Reshaping a nanobody against an archaeal zinc-binding protein

The target is a zinc-binding protein from Methanomassiliicoccales, or possibly one domain of it: MSEEVDVVICSGYSPGARVLRAAVREASKKERIRMVTVAPALAEIPKAVEEMRALAGRCVVVVDGCEGFCGLQTLMRYGVNPVGKLMLNQYAMVSDKAVQLESEKIVKLVQEARSKCGKA

The starting binder is a nanobody, numbered sequentially along its chain: QVQLQESGGGLVQPGGSLRLSCAASGSTISNYVMGWYRQVPGKERELVATIFPSGPTYFADSARGRFTISRGNAKNTVYLQMNNLKPEDTAVYYCWSYPDSRISFGTWGQGTQVTVSS

Computed backbone of the complex, before any changes:
């Protein structure tokens, strides 16, 4: 059973946010991942709020790009506790190297999260 | 590596109050996200309250308005004040934290029993 891990990310257009989105997409080539962004729920779009609340009970990790914890705070606002979190390195620019580095961390995060969630 | 120890649980009548404490050792928690879960046997753990280092707090709908969470950084401790307790608040309450490390799967305490019963 499984298997899919929801990766909740903080949104934005900074180099770190662009690295993050690319890294999640690279990790999804190796692991079953569903990427979930927080901005629509922060804007209180009803469908997005429903989707955020529906994460409760699923296997969820969060990846934040700054110590504002925007992804984690959004999850807490809607009653969702992720099983794990990753804080990205700071990046001044997007590069293939940064994307690859963070992708490897996301794969590790997802693998360990699946183990903790399923305990299966 | 932080260790968390809960205390303050017990038996209380409906409408009563309890204050749970979560004493941390091994690390300073002033920059940690801290919170409380509860678990009724046979059910999944339910998030109750969270406090962020910068101050924001969040509560489950079942706790909002009745519970408050606070941080005593000088004592390296987090508190859950539970007022107007109801039988459905009966559960084991766990303190939890996310350290400020880059990858974290959180740390849990041992739990403290809260029983609300006539």
């Amino acid at each position: 059973m499984s298997e899919e891990v929801d990766v909740v990310i903080c949104s934005g257009y900074s180099p770190g946010a662009r690295v993050l989105r690319a890294a999640v997409r690279e990790a999804s080539k190796k692991e079953r991942i569903r990427m979930v962004t927080v901005a629509p729920a922060l804007a209180e779009i009803p469908k997005a709020v429903e989707e955020m609340r529906a994460l409760a009970g699923r296997c969820v990790v969060v990846v934040d790009g700054c110590e504002g914890f925007c992804g984690l705070q959004t999850l807490m606002r809607y009653g969702v506790n992720p099983v794990g979190k990753l804080m990205l390195n700071q990046y001044a620019m997007v590069s293939d190297k940064a994307v690859q580095l963070e992708s490897e961390k996301i794969v590790k995060l997802v693998q360990e999260a699946r183990s903790k969630c399923g305990k299966a | 590596q932080v260790q968390l120890q809960e205390s303050g649980g017990g038996l209380v009548q409906p409408g009563g109050s309890l204050r749970l404490s979560c004493a941390a050792s091994g690390s300073t928690i002033s920059n940690y996200v801290m919170g409380w879960y509860r678990q009724v046997p046979g059910k999944e753990r339910e998030l109750v309250a969270t406090i962020f280092p910068s101050g924001p707090t969040y509560f489950a709908d079942s706790a909002r308005g009745r519970f408050t969470i606070s941080r005593g950084n000088a004592k390296n401790t987090v508190y859950l004040q539970m007022n107007n307790l109801k039988p459905e608040d009966t559960a084991v309450y766990y303190c939890w934290s996310y350290p400020d490390s880059r990858i974290s799967f959180g740390t849990w305490g041992q739990g403290t029993q809260v029983t609300v019963s006539s």

All structures and binding effects here are model predictions, so experiments might show something different.

Thr50Lys, Phe52Tyr, Tyr58Ile and Ser104Asn on the binder: predicted binding falls far below the starting design's, with no reliable pose. The three original CDR2 residues all rest on the target's Met76, in a helix, while Ser104 in CDR3 pairs its backbone with target Lys85. The blame can't be divided among four replacements, and the start remains the working design.

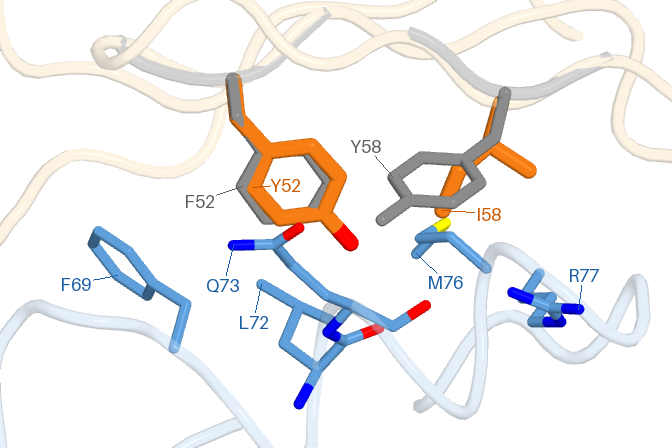
Phe52Tyr and Tyr58Ile overlaid on the earlier pose by target Phe69, Leu72, Gln73, Met76 and Arg77, with old side chains gray, new ones orange and target residues blue. Dashes in these pictures mark polar contacts in a single prediction; the text counts only contacts that most of the models share.

Against the working design, the variant with Thr50Ser, Pro56Ile, Thr57Ala and Ser104Ala is predicted to win on affinity. Ser50 and Ile56 only graze target Met76 and Gln73, where their predecessors packed, and position 57 still has no lasting contact. Ala104 keeps the backbone pairing with target Lys85, which needs no hydroxyl. These contacts don't explain the gain, but all four replacements enter the working design.

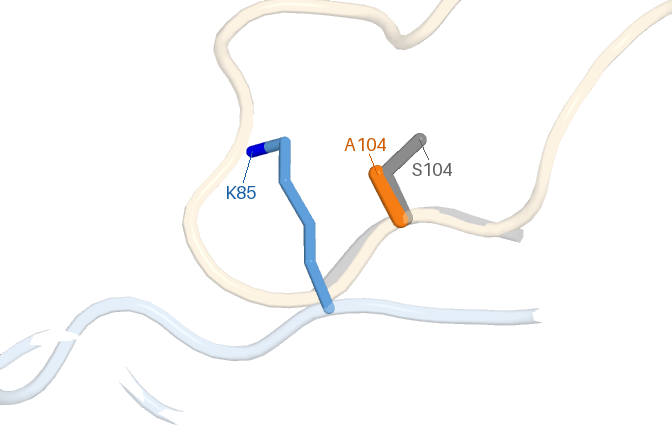
Ser104Ala beside target Lys85.

If the binder undergoes Ile56Leu, its complex with the target is expected to form less readily. Both side chains just brush target Gln73. Elsewhere, binder Arg102 picks up packing on target Met87, but binder Val33, Pro53 and Tyr58 each lose a contact with the helix. Moving the side chain's branch point may nudge CDR2 out of place, so Ile56 stays.

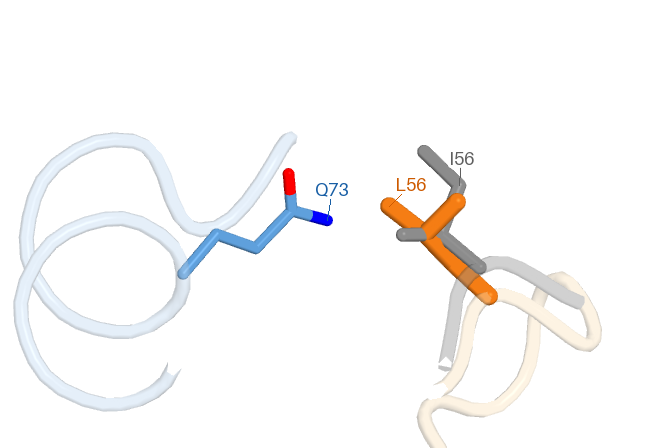
Ile56Leu near target Gln73.

The short version for Tyr58Lys: likely much worse binding, and the model can't settle on a pose. The binder's tyrosine hydrogen-bonds to target Gln73 and lies against Gln73, Met76 and Arg77. Lysine has no flat ring to offer, and its positive charge may be unwelcome beside that arginine.

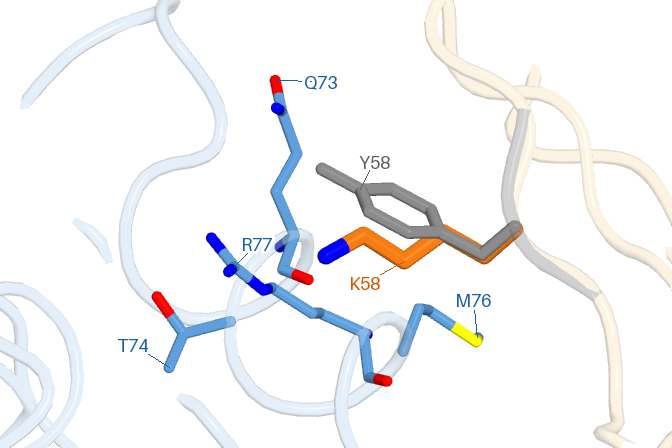
Tyr58Lys overlaid on the earlier pose, with target Gln73, Thr74, Met76 and Arg77.

Assuming the binder acquires Phe52Tyr, this time alone, the modelled complex will be far less stable. No dependable pose emerges. Phe52 nestles among target Phe69, Leu72, Gln73 and Met76, a mostly hydrophobic patch where an added hydroxyl probably finds neither room nor a partner. This replacement could have been enough to sink the first variant.

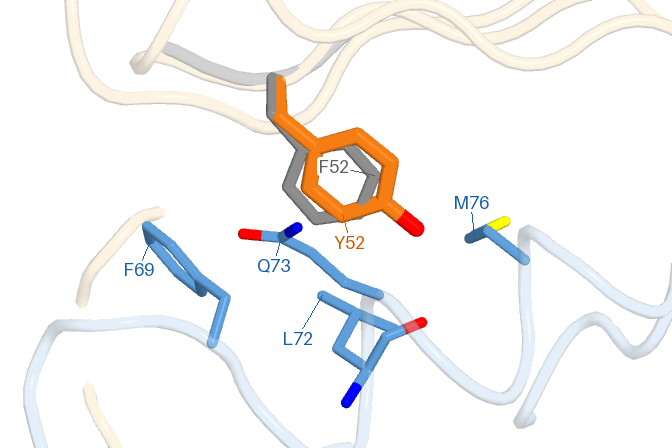
Phe52Tyr overlaid on the earlier pose, with target Phe69, Leu72, Gln73 and Met76.

As far as binding the target goes, Tyr58Gln is predicted to be detrimental. Glutamine still touches target Gln73 and hydrogen-bonds to its backbone, but gives up the ring's packing on Met76 and Arg77. New contacts from binder Ser50 and Trp108 apparently don't compensate. A hydrogen bond seems to be only part of what Tyr58 supplies.

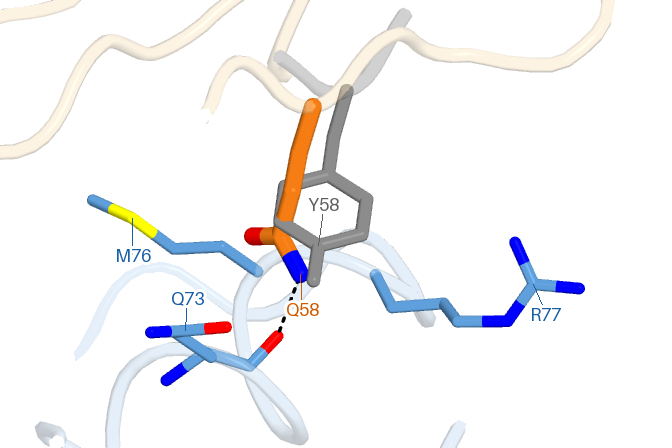
Tyr58Gln with target Gln73, Met76 and Arg77.

Arg102Leu on the binder: computed binding drops sharply relative to the working design. This CDR3 position keeps its backbone pairing with target Met87, and leucine adds packing there. What disappears is arginine's hydrogen bond to the backbone of target Leu88, suggesting that a long hydrogen-bond donor matters more here than a hydrophobic contact.

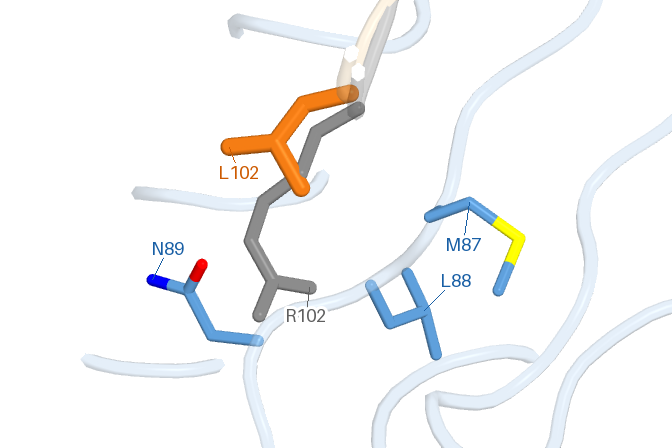
Arg102Leu with target Met87, Leu88 and Asn89.

Against the working design, the Phe52Val variant loses heavily on predicted affinity, and its placement becomes uncertain. Valine is hydrophobic but probably too short to span the four target residues that the ring covers. Together with the tyrosine result, this points to a site that is particular about both size and polarity.

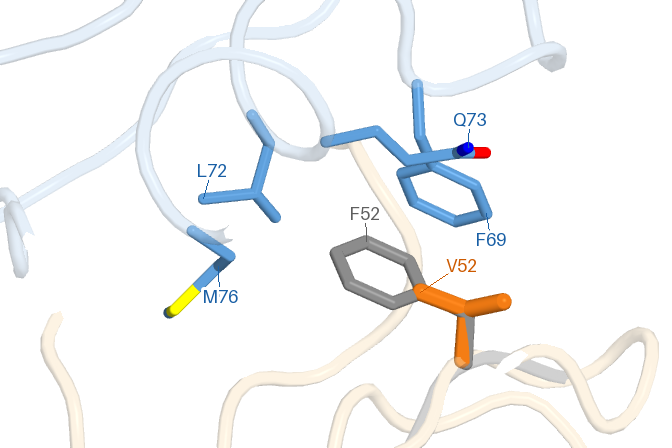
Phe52Val overlaid on the earlier pose, with target Phe69, Leu72, Gln73 and Met76.

If the binder undergoes Tyr58Phe, Pro99Glu, Ala104Phe and Phe105Leu, the complex is predicted to form far less readily. The model finds no convincing pose. The variant removes the hydroxyl that bonds to target Gln73, alters two residues that grip target Lys85, and shrinks the ring lying against a second target helix at Leu109, Glu112, Ala113 and Lys116. Any of these could contribute.

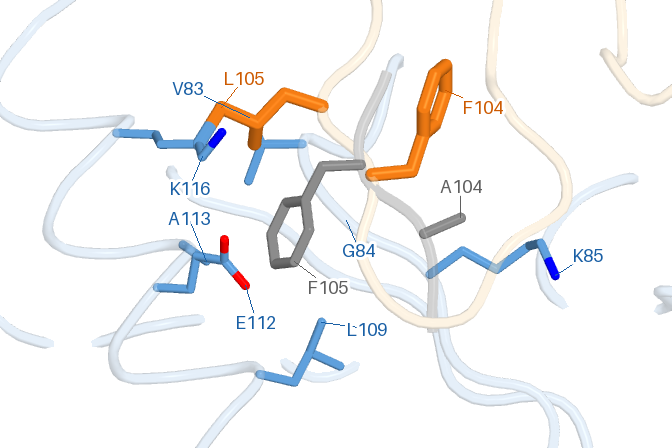
Phe105Leu and Ala104Phe with target Val83, Gly84, Lys85, Leu109, Glu112, Ala113 and Lys116.

The short version for Pro99Tyr: likely worse binding. The binder's Pro99 hydrogen-bonds through its backbone to target Lys85, whereas tyrosine makes no persistent contact. Proline's rigidity may hold CDR3 in the shape that this bond requires.

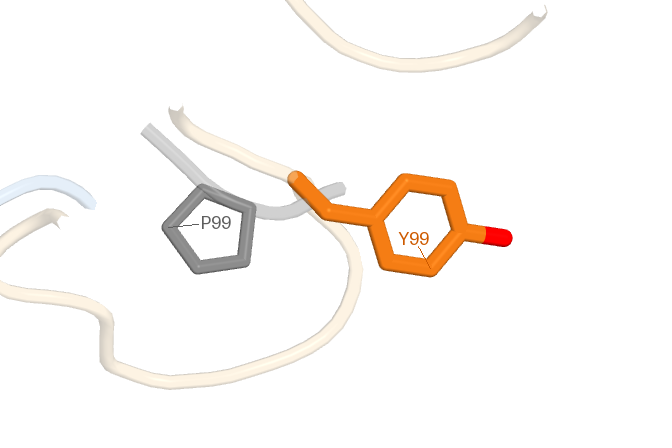
Pro99Tyr, with no target residue near enough to draw.

Assuming the binder acquires Val33Phe, the complex is expected to be much less stable, with no well-defined pose. Val33 in CDR1 sits against target Phe69 and Leu72, which binder Phe52 also touches. A second ring probably overcrowds the patch, so valine is kept.

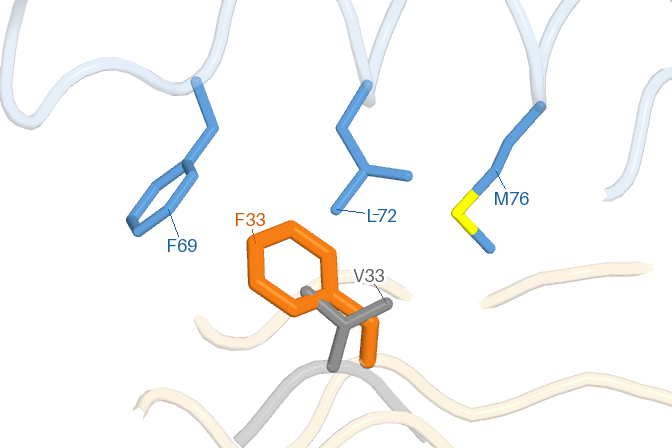
Val33Phe with target Phe69, Leu72 and Met76.

As far as binding the target goes, Gly106Leu is predicted to be strongly beneficial. Glycine at this CDR3 position hardly reaches target Val83. Leucine packs against both Asn81 and Val83 and forms a backbone hydrogen bond with Val83, extending the pairing along the target's strand, although binder Phe105 gives up its own Val83 contact. Filling empty space while restraining a flexible backbone plausibly explains the gain. Leu106 joins the working design.

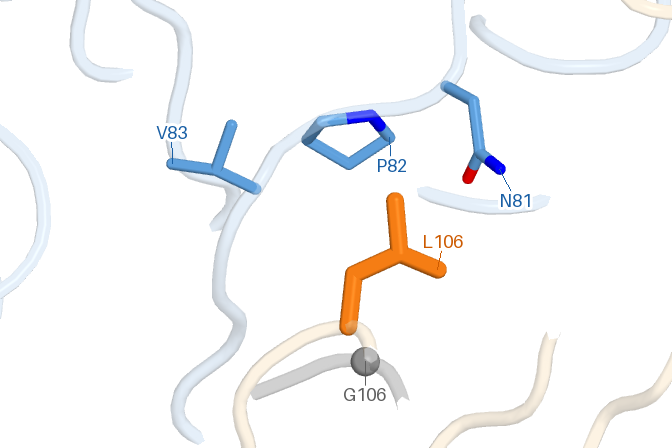
Gly106Leu with target Asn81, Pro82 and Val83.

Tyr98Ala, Ser101Thr, Ala104Trp and Phe105Tyr on the binder: predicted binding is far weaker than the working design's. Ala98 loses tyrosine's hydrogen bonds and packing along target Asn81 to Lys85, and only skims Leu72. Thr101 drops the backbone bond to target Lys85, Trp104 keeps alanine's contacts, and Tyr105 no longer rests on target Gly84 or Ala113. No single loss can be named as the cause.

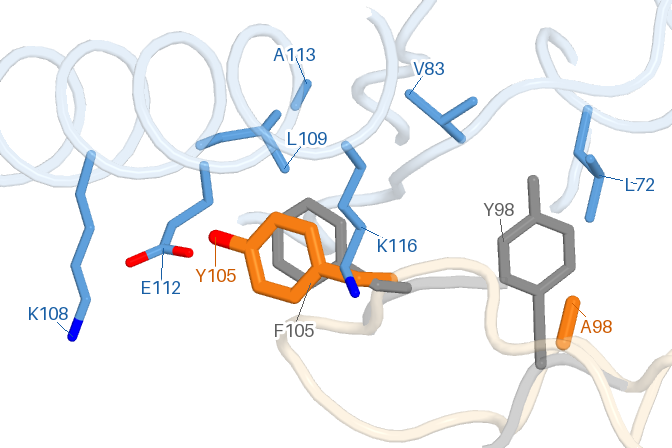
Phe105Tyr and Tyr98Ala with target residues including Leu72, Val83, Leu109, Glu112 and Lys116.

Against the working design, the Ser50Met variant is predicted to lose badly on affinity. Methionine packs against target Met76, as serine does by now, but binder Phe52 loses its hold on Met76 and framework Leu47 loses target Gly79 and Asn81. The longer side chain seems to wedge its neighbors away.

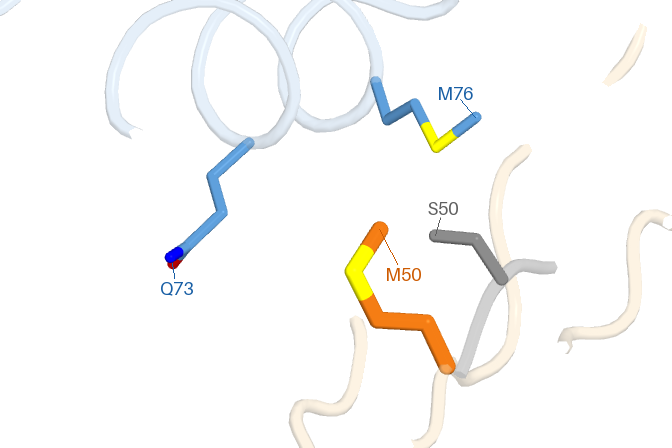
Ser50Met with target Gln73 and Met76.

If the binder undergoes Tyr98Leu, the modelled complex will form more readily. Tyrosine hydrogen-bonds to target Asn81 and the Pro82 backbone and packs along Pro82 to Lys85, while leucine simply meets target Leu72. The shorter contact list doesn't account for the improvement, though a compact hydrophobic residue may fit more comfortably against Leu72. Leu98 is carried into the working design.

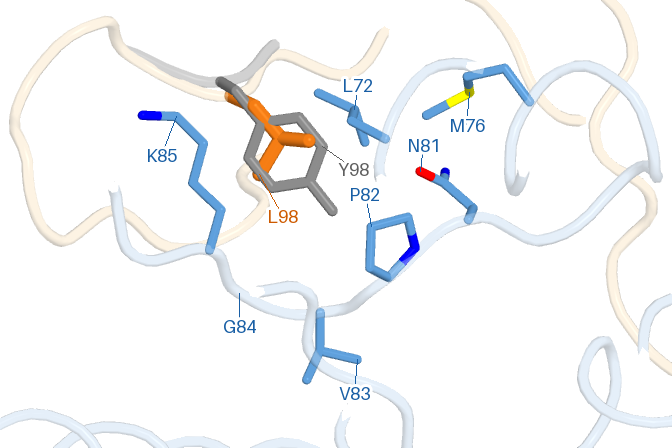
Tyr98Leu with target Leu72, Met76 and Asn81 through Lys85.

The short version for Phe105Pro: likely far worse binding, without a trustworthy pose. The binder's ring lies against target Gly84, Leu109, Glu112 and Lys116, bridging the strand and the second helix. Proline can't cover that surface, and it may distort the backbone pairing at binder positions 104 and 106.

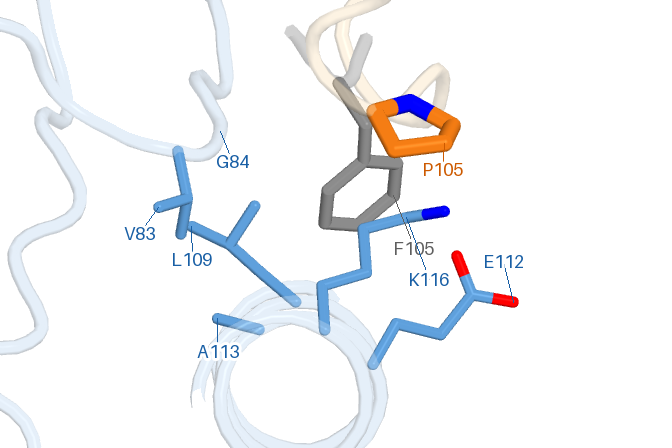
Phe105Pro overlaid on the earlier pose, with target Val83, Gly84, Leu109, Glu112, Ala113 and Lys116.

Assuming the binder acquires Phe52Leu, Ile56Val, Asp100Tyr and Phe105Pro, the predicted complex will be far less stable. The nanobody also docks differently: Leu52 meets target Arg77, Val56 has no regular partner, Tyr100 bonds to target Glu44 and Arg77, and Pro105 grazes target Gln73. Removing both phenylalanines probably releases the original pose, and Phe105Pro is already very costly alone.

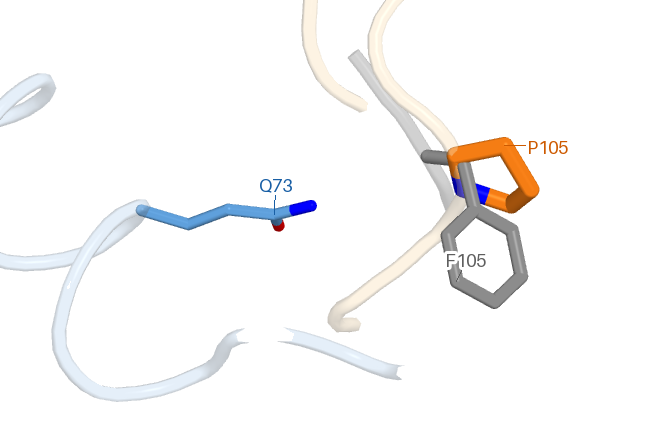
Phe105Pro near target Gln73, with the old binder overlaid on the new pose.

The best design overall carries Thr50Ser, Pro56Ile, Thr57Ala, Tyr98Leu, Ser104Ala and Gly106Leu. It is predicted to bind far better than the start, with a confidently modelled interface.

Its sequence is: QVQLQESGGGLVQPGGSLRLSCAASGSTISNYVMGWYRQVPGKERELVASIFPSGIAYFADSARGRFTISRGNAKNTVYLQMNNLKPEDTAVYYCWSLPDSRIAFLTWGQGTQVTVSS

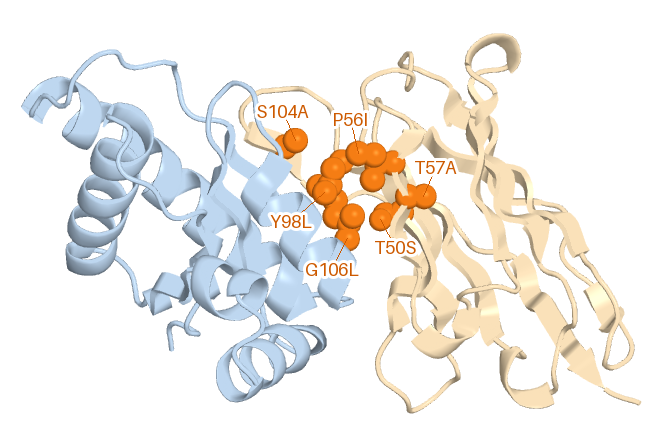
The final complex, with the target pale blue, the binder pale orange and side chains that differ from the start as orange spheres.

The predictions favor a binder that holds two neighboring surfaces. On the target helix from Phe69 to Arg77, they favor phenylalanine at binder position 52, tyrosine at 58 for its ring and hydrogen bond, and small residues at 33 and 50. Leucine suits position 98, facing target Leu72, and isoleucine is preferred over leucine at 56.

Along target Val83 to Met87, they favor backbone pairing from binder positions 102, 104 and 106, supported by Pro99 and Ser101. Here the preferred side chains are arginine at 102 to reach the backbone of target Leu88, phenylalanine at 105 to cover the second helix, and leucine at 106 against target Asn81 and Val83. The changes to avoid, on these predictions, are extra bulk at 33 or 50, a hydroxyl or a short side chain at 52, loss of the ring at 58, tyrosine at 99, leucine at 102 and proline at 105.